The target is Arabidopsis thaliana protein-tyrosine-phosphatase MKP1: ECSKVADHIYVGGDAVAKDKSILKNNGITHILNCVGFICPEYFKSDFCYRSLWLQDSPSEDITSILYDVFDYFEDVREQSGRIFVHCCQGVSRSTSLVIAYLMWREGQSFDDAFQYVKSARGIADPNMGFACQLLQCQKRVHA

The starting antibody Fv, numbered sequentially along each chain: VH: EVQLVESGGGLVQPGRSLRLSCTASGFTFGDYAMDWVRQAPGKGLEWVAEIKSKNYFYDTYYAESVKGRFTISRDDSKSIVYLQMNSLRTEDTALYYCTRERPLQYYFDYWGKGTTVTVSS VL: DIQMTQSPSSVSASVGDRVTITCRASTSIRHWLNWYQQKPGKAPKLLIYKASSLQSGVPSRFSGSGSGTDFTLTISSLQPEDFASYFCQQTYNHGWTFGGGTKVEME

The predicted pose of the binder on its target:
């Protein structure tokens, strides 16, 4: 399932990432692949790719890359692009990045941003470590 | 102040090996991807290799011209990036720069002064 | 790989001149293009990223424009320290090819 979770941001799993027609039908121009070690860049001639590798583990440090991701999301928005952010199933890793972005960009609390993303993608469920990290960095990203 | 200092260049015969080092200071080394870019005498710039930071699982990437012969690696505890160059060819002759790469944006915001590798008989 | 073609390969100019350098990509790279300056015997220095964003510490006489396949670096009023070679670089997809360079030299 390819879920629109913000004006220019879509989230899904690997099943969507390897389906060119779903991506094209949603007007995707850019892809952030959160599982670059597992999933290849399927359609390099059609989309701009950036790949990183996040483990879906409570001990994974997601906060160290947040501002790099925010800059990239903003770059895509500024050129009127649409970005598809994916991990394996689009549940924890990709949704956590979008939740953090909404906290930073819109000034939302973690709870408000999570509820917003979950309303658009009902399976959104950051792992406990990611959720804790986002709660802890809320003051920093709102500053 | 960000500093990148390359070393290990020299004159070598074709077919031999050489290892370049780049010592970094003035920034949190572990947060950045590091690259090697080379410049043959009187020619333009050619990207050679990249190694991602720990948060990107130290993934490595190589230009097609060096794949299978060169290996990039890093030691975060010493803030050093290495380029192991095997089976050197005359066309590998160049000034080799160490560069710092901004994650996801892929621009090289700091460069070392380079170390010269000359491959000739 | 995405090929980057720069023109001209060299230009002779005087202090105060407006200098324009172009860079063409073999396929659309949207805005993912950087410009670097390299003075003789020195390492390259980043001038502009994302086609038009000026790197910190770079004088405002440098500007970048373009998107898609055609990009321009402009020096509005050439200064003595601007005699150098200039390189474009695509960062649309991995492979990060550079243009062949443009040498700006004193007339």
């Amino acid at each position: 399932e390819c879920s629109k979770v913000a004006d220019h941001i879509y989230v899904g799993g690997d099943a969507v990432a390897k389906d060119k027609s779903i991506l094209k039908n949603n007007g995707i121009t850019h892809i952030l692949n959160c599982v670059g070690f597992i999933c290849p860049e399927y359609f390099k001639s059609d989309f701009c790719y950036r790949s990183l590798w996040l483990q879906d583990s409570p001990s994974e440090d997601i906060t160290s890359i947040l501002y790099d991701v925010f800059d990239y999301f903003e770059d895509v928005r500024e050129q009127s692009g649409r970005i598809f952010v994916h991990c394996c199933q689009g549940v924890s890793r990709s949704t956590s990045l979008v939740i953090a972005y909404l906290m930073w960009r819109e000034g939302q609390s973690f709870d408000d941003a999570f509820q917003y993303v979950k309303s658009a993608r009902g399976i959104a469920d950051p792992n406990m470590g990611f959720a804790c990290q986002l709660l802890q960095c809320q003051k920093r990203v709102h500053a | 102040e960000v500093q990148l200092v390359e070393s290990g260049g020299g004159l070598v015969q074709p077919g031999r090996s050489l290892r370049l080092s780049c010592t970094a200071s003035g920034f949190t080394f572990g947060d950045y991807a590091m690259d090697w870019v080379r410049q043959a005498p009187g020619k333009g710039l050619e990207w050679v290799a990249e190694i991602k930071s720990k948060n990107y699982f130290y993934d490595t990437y190589y230009a097609e011209s060096v794949k299978g012969r060169f290996t990039i690696s890093r030691d975060d505890s010493k803030s050093i990036v290495y380029l192991q160059m095997n089976s050197l060819r005359t066309e590998d002759t160049a000034l080799y720069y160490c560069t710092r790469e901004r994650p996801l944006q892929y621009y090289f915001d700091y460069w070392g002064k380079g170390t010269t590798v000359t491959v000739s008989s | 790989d995405i090929q980057m073609t720069q023109s001209p390969s060299s230009v002779s100019a005087s202090v105060g001149d407006r200098v324009t350098i172009t860079c063409r990509a073999s396929t659309s790279i949207r805005h993912w293009l950087n410009w670097y300056q390299q003075k003789p015997g020195k390492a390259p220095k980043l001038l502009i990223y994302k086609a038009s964003s000026l790197q910190s510490g770079v004088p405002s006489r440098f500007s970048g424009s373009g998107s898609g396949t055609d990009f321009t670096l402009t020096i509005s009023s050439l200064q003595p320290e601007d005699f150098a070679s200039y390189f474009c670089q695509q960062t649309y997809n991995h492979g990060w090819t550079f243009g062949g360079g443009t040498k700006v030299e004193m007339e």

All structures and binding effects here are computed rather than measured, so they may be mistaken.

The first mutant changes VL Arg30 to Gln, in CDR-L1, and leaves predicted affinity about where it is. Arg lies against target Thr29, His30 and Gln79 and hydrogen-bonds to the Gln79 backbone. Gln instead bonds to target His30 and the Thr29 backbone, which may be a fair exchange. The starting design remains the incumbent, the best so far.

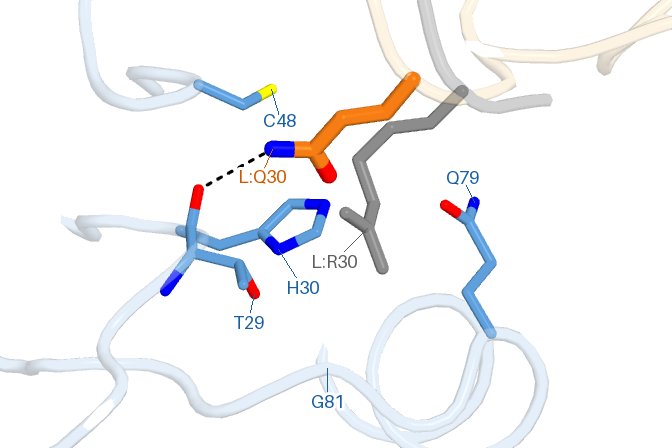
VL Arg30 to Gln, with the old side chain gray, the new one orange and target residues, including Thr29, His30 and Gln79, blue. The close-ups each come from a single predicted structure, whose polar contacts are dashed; the discussion ignores those that don't recur across predictions.

After VH Phe57 to Asn, in CDR-H2, the binder is predicted to hold on about as tightly as the incumbent. The Phe ring rests on target Trp53, whereas Asn finds no lasting partner and the Fv docks differently. With the pose changed, the tie says little about what the ring contributes. Phe stays.

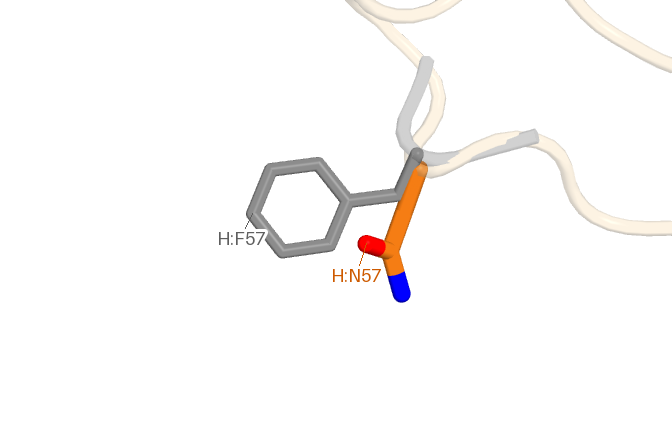
VH Phe57 to Asn, with the old binder overlaid on the new pose and no target residue near enough to draw.

VL Arg30 to His sharply reduces modelled target engagement. Arg reaches target Thr29, His30 and Gln79, but the His mutant cannot be placed reliably on the target. Since Gln is tolerated, losing the positive charge is an unlikely explanation by itself, and the contacts offer no other. The mutation is dropped.

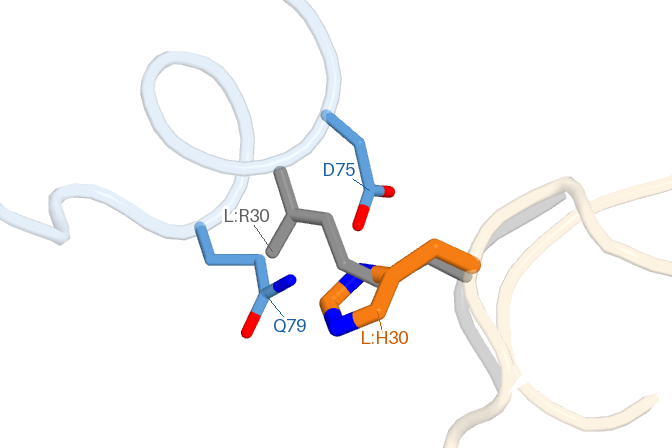
VL Arg30 to His near target Asp75 and Gln79, with the old binder overlaid on the new pose.

Predicted affinity for the VH Phe57 to His mutant goes up by a wide margin. His keeps the packing against target Trp53 and adds hydrogen bonds to that residue's backbone and to target Glu60. Imidazole probably suits this spot because it combines a flat ring with nitrogens that can satisfy the neighboring polar groups. This becomes the incumbent.

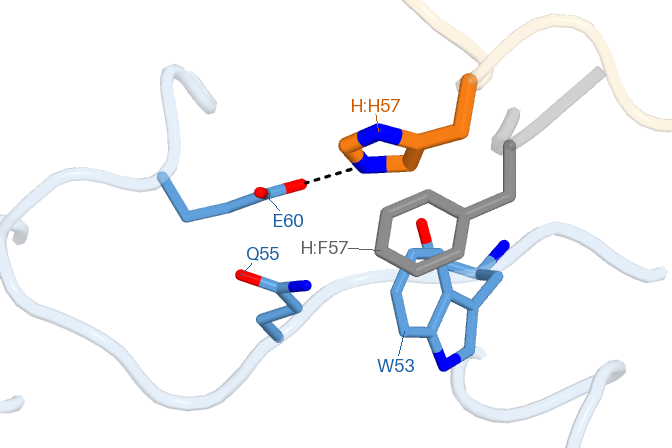
VH Phe57 to His beside target Trp53, Gln55 and Glu60.

If the binder takes VH Tyr106 to Gln, VL Arg30 to Tyr and VL His94 to Lys together, the complex is expected to form about as readily. In CDR-H3, Gln106 lies against target Arg50 as Tyr does. VL Tyr30 rests on target Thr29 and His30 but gives up Arg's bond to the Gln79 backbone. In CDR-L3, Lys94 only grazes target Lys44, where His has no stable contact. Small gains and losses could be cancelling, and none of the three is kept.

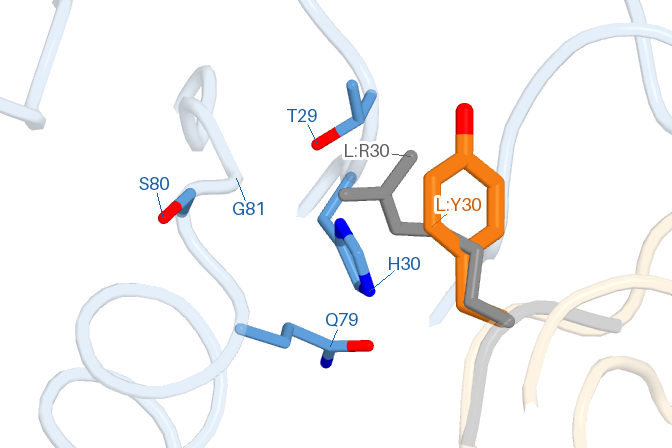
VL Arg30 to Tyr beside target Thr29, His30 and Gln79.

With VH Tyr106 to Phe and VL Trp32 to Asn applied, computed binding is reduced. VH Phe106 still meets target Arg50. VL Trp32, in CDR-L1, spreads across target His30, Cys48, Tyr72 and Asp75 and hydrogen-bonds to His30, while the much smaller Asn makes only glancing contacts. Losing the broad indole surface is the likelier cause, though neither mutation is tested alone. The incumbent stands.

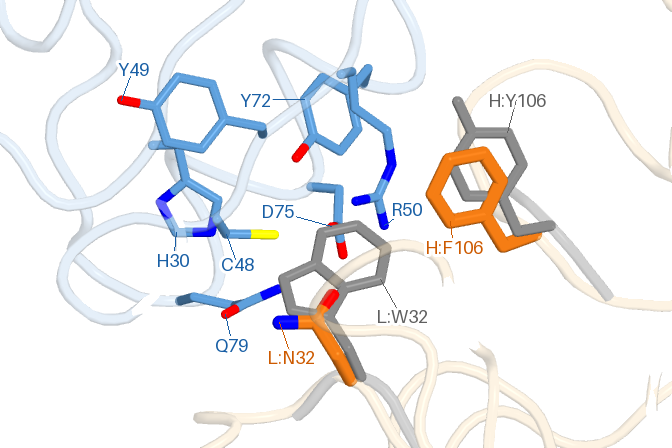
VL Trp32 to Asn and VH Tyr106 to Phe among target His30, Cys48, Arg50, Tyr72 and Asp75.

Combining VL Thr27 to Asn, His94 to Arg and Gly95 to Glu greatly improves predicted affinity. Unlike His, VL Arg94 uses its backbone to hydrogen-bond to target Lys44. Its neighbor VL Asn93 gains packing on that lysine, and VL Arg30 gains it on target His30. VL positions 27 and 95 make no persistent contact before or after. A better-seated CDR-L3 is plausible, but no single mutation can be credited. All three carry forward.

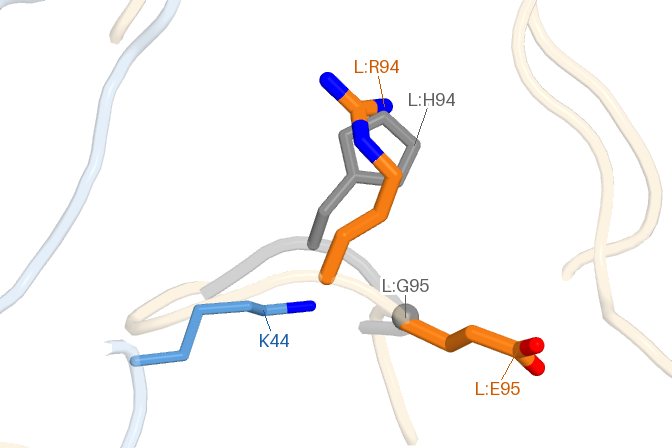
VL His94 to Arg and Gly95 to Glu near target Lys44.

After VL Asn93 to His and Arg94 to His, the binder is predicted to hold on far more loosely than the incumbent. VL Asn93 hydrogen-bonds to the backbones of target Lys44, Phe47 and Tyr49, and VL Arg94 adds its own bond to Lys44. The mutant has no dependable pose. A ring may not reproduce the compact amide's bonding geometry, although either mutation could be responsible. Both are discarded.

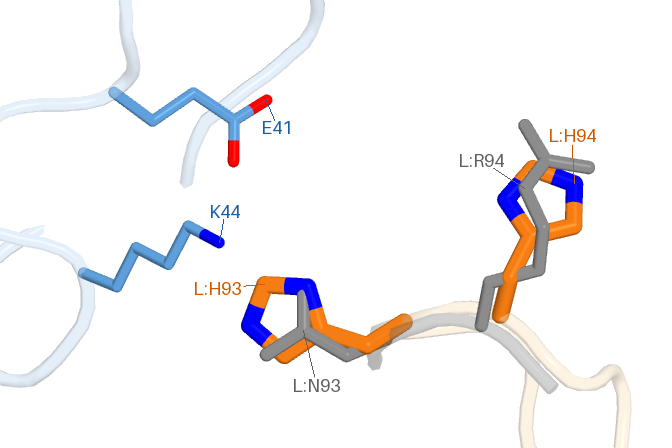
VL Asn93 to His and Arg94 to His near target Glu41 and Lys44, with the old binder overlaid on the new pose.

The joint effect of VH His57 to Asn, VL Asn27 to Thr and VL Arg94 to His is a large drop in modelled engagement. The Fv adopts another pose, in which VH Asn57 has none of the histidine's contacts with target Trp53 and Glu60. VL residue 94 leaves target Lys44 and lands against Glu78. Two attachment points go at once, so their shares cannot be separated. The incumbent stays.

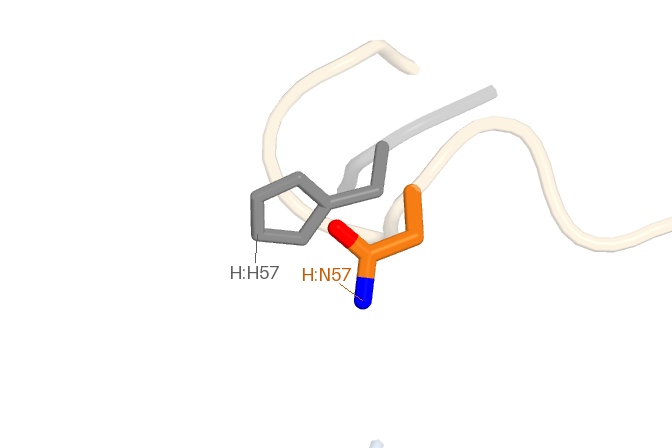
VH His57 to Asn, with the old binder overlaid on the new pose and no target residue within drawing range.

Predicted affinity for VH Gln105 to Asp, in CDR-H3, stays about the same. Gln hydrogen-bonds to target Asp75, whereas Asp puts a second negative charge beside it. That would normally be unfavorable, but VL His31 picks up a hydrogen bond to the same target aspartate, which may compensate. Gln is retained.

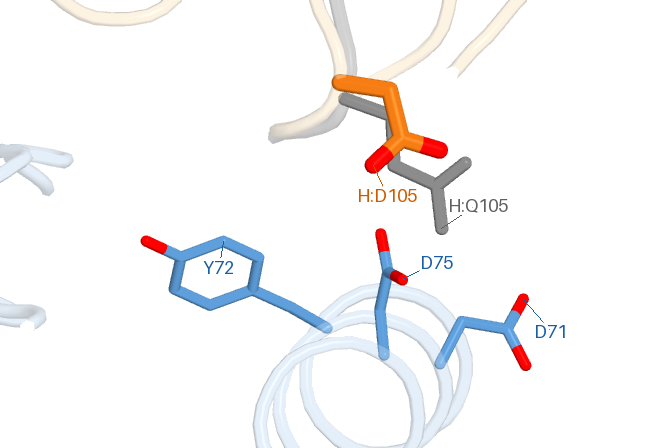
VH Gln105 to Asp beside target Asp71, Tyr72 and Asp75.

If the binder undergoes VL Thr91 to Asp, in CDR-L3, the complex is expected to form about as readily as before. Both residues bond through their backbone to target Arg50, and Asp adds a salt bridge to it. The cost of stripping water from the charges may offset their attraction. The mutation is not adopted.

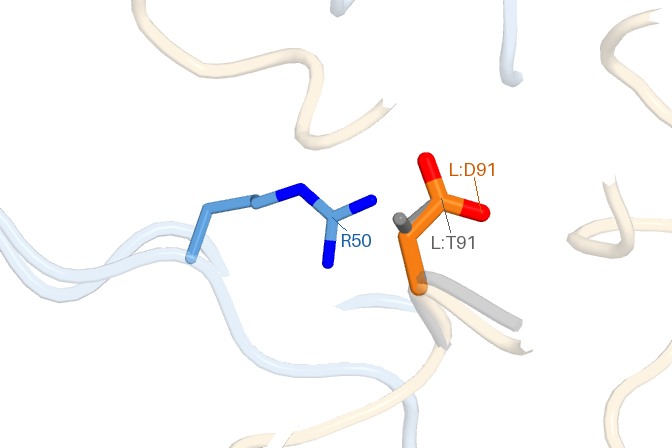
VL Thr91 to Asp beside target Arg50.

With VL Asn27 to Thr, Asn93 to Ser and Arg94 to His applied, computed binding is greatly reduced. The incumbent's VL Asn93 and Arg94 together grip target Lys44, Phe47 and Tyr49, while VL Asn27 has no regular partner. The mutant gives no trustworthy pose to compare. Ser may be too short to bridge those backbone groups, but again VL residue 94 changes too. Nothing carries forward.

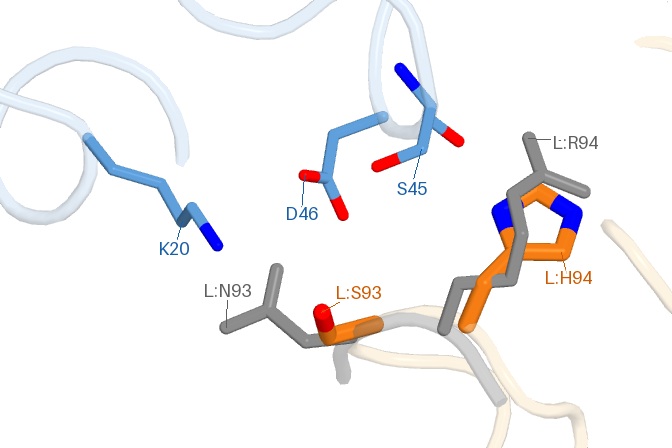
VL Asn93 to Ser and Arg94 to His near target Lys20, Ser45 and Asp46, with the old binder overlaid on the new pose.

VL Thr91 to Ser slightly improves predicted affinity. It removes a methyl group and preserves the hydrogen bond from the binder's backbone to target Arg50, so the contacts do not explain the small gain. This mutant becomes the incumbent.

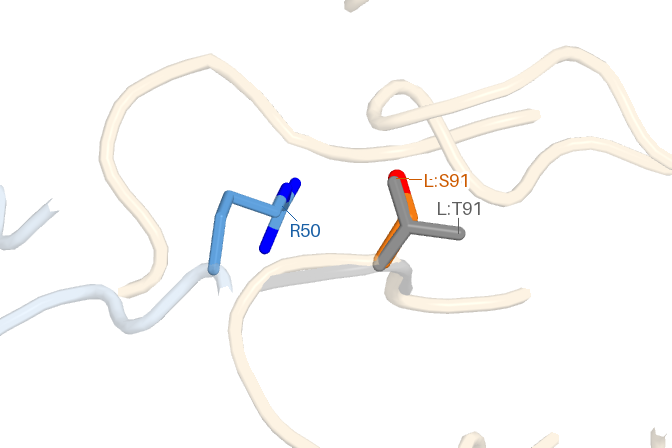
VL Thr91 to Ser beside target Arg50.

After VH His57 to Glu, the binder is predicted to hold on much more loosely than the incumbent. His engages target Trp53 and Glu60, and without it this mutant has no convincing docked arrangement. Glu lacks the ring and would bring a negative charge toward target Glu60, both plausible penalties. His stays.

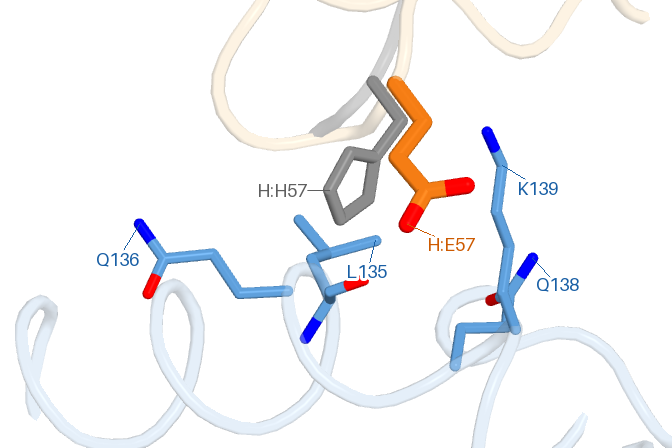
VH His57 to Glu near target Leu135, Gln136, Gln138 and Lys139, with the old binder overlaid on the new pose.

The top-ranked design carries VH Phe57 to His plus VL Thr27 to Asn, Thr91 to Ser, His94 to Arg and Gly95 to Glu. It has a confidently modelled interface and is predicted to bind far better than the start: VH: EVQLVESGGGLVQPGRSLRLSCTASGFTFGDYAMDWVRQAPGKGLEWVAEIKSKNYHYDTYYAESVKGRFTISRDDSKSIVYLQMNSLRTEDTALYYCTRERPLQYYFDYWGKGTTVTVSS VL: DIQMTQSPSSVSASVGDRVTITCRASNSIRHWLNWYQQKPGKAPKLLIYKASSLQSGVPSRFSGSGSGTDFTLTISSLQPEDFASYFCQQSYNREWTFGGGTKVEME

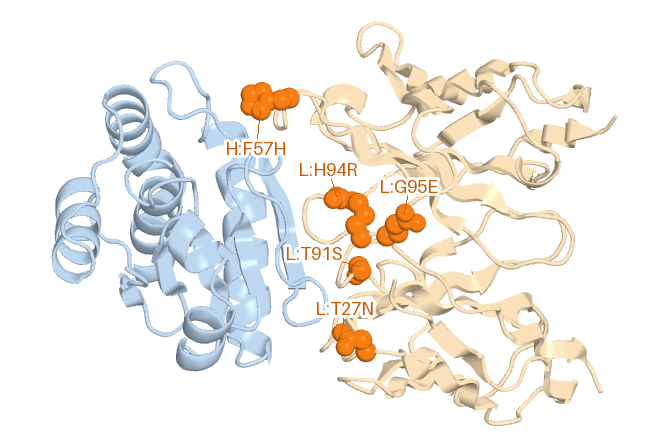
The whole final complex, with the target pale blue, the binder pale orange and side chains that differ from the start as orange spheres.

For this face of MKP1, the predictions most clearly favor His at VH 57, a ring that can both pack on target Trp53 and hydrogen-bond to Glu60. On evidence from combined mutations, they also favor a large aromatic, Trp, at VL 32, and Asn-Arg-Glu at VL 93 to 95, beside the target loop around Lys44. At VL 91 the backbone holds target Arg50, with Ser marginally preferred and no evident reward for a salt bridge.

The modelled interface also rests on VH Tyr56 against target Leu52 and Ile65, VH Leu104 against target Asp68 and Val69, and VL Lys50 paired with target Asp75, although none of these is varied. VH 105 tolerates Asp, and VL 30 tolerates Gln. The predictions argue against His at VL 30, Glu or Asn in place of VH His57, shrinking VL Trp32, and replacing VL Asn93 and Arg94 together.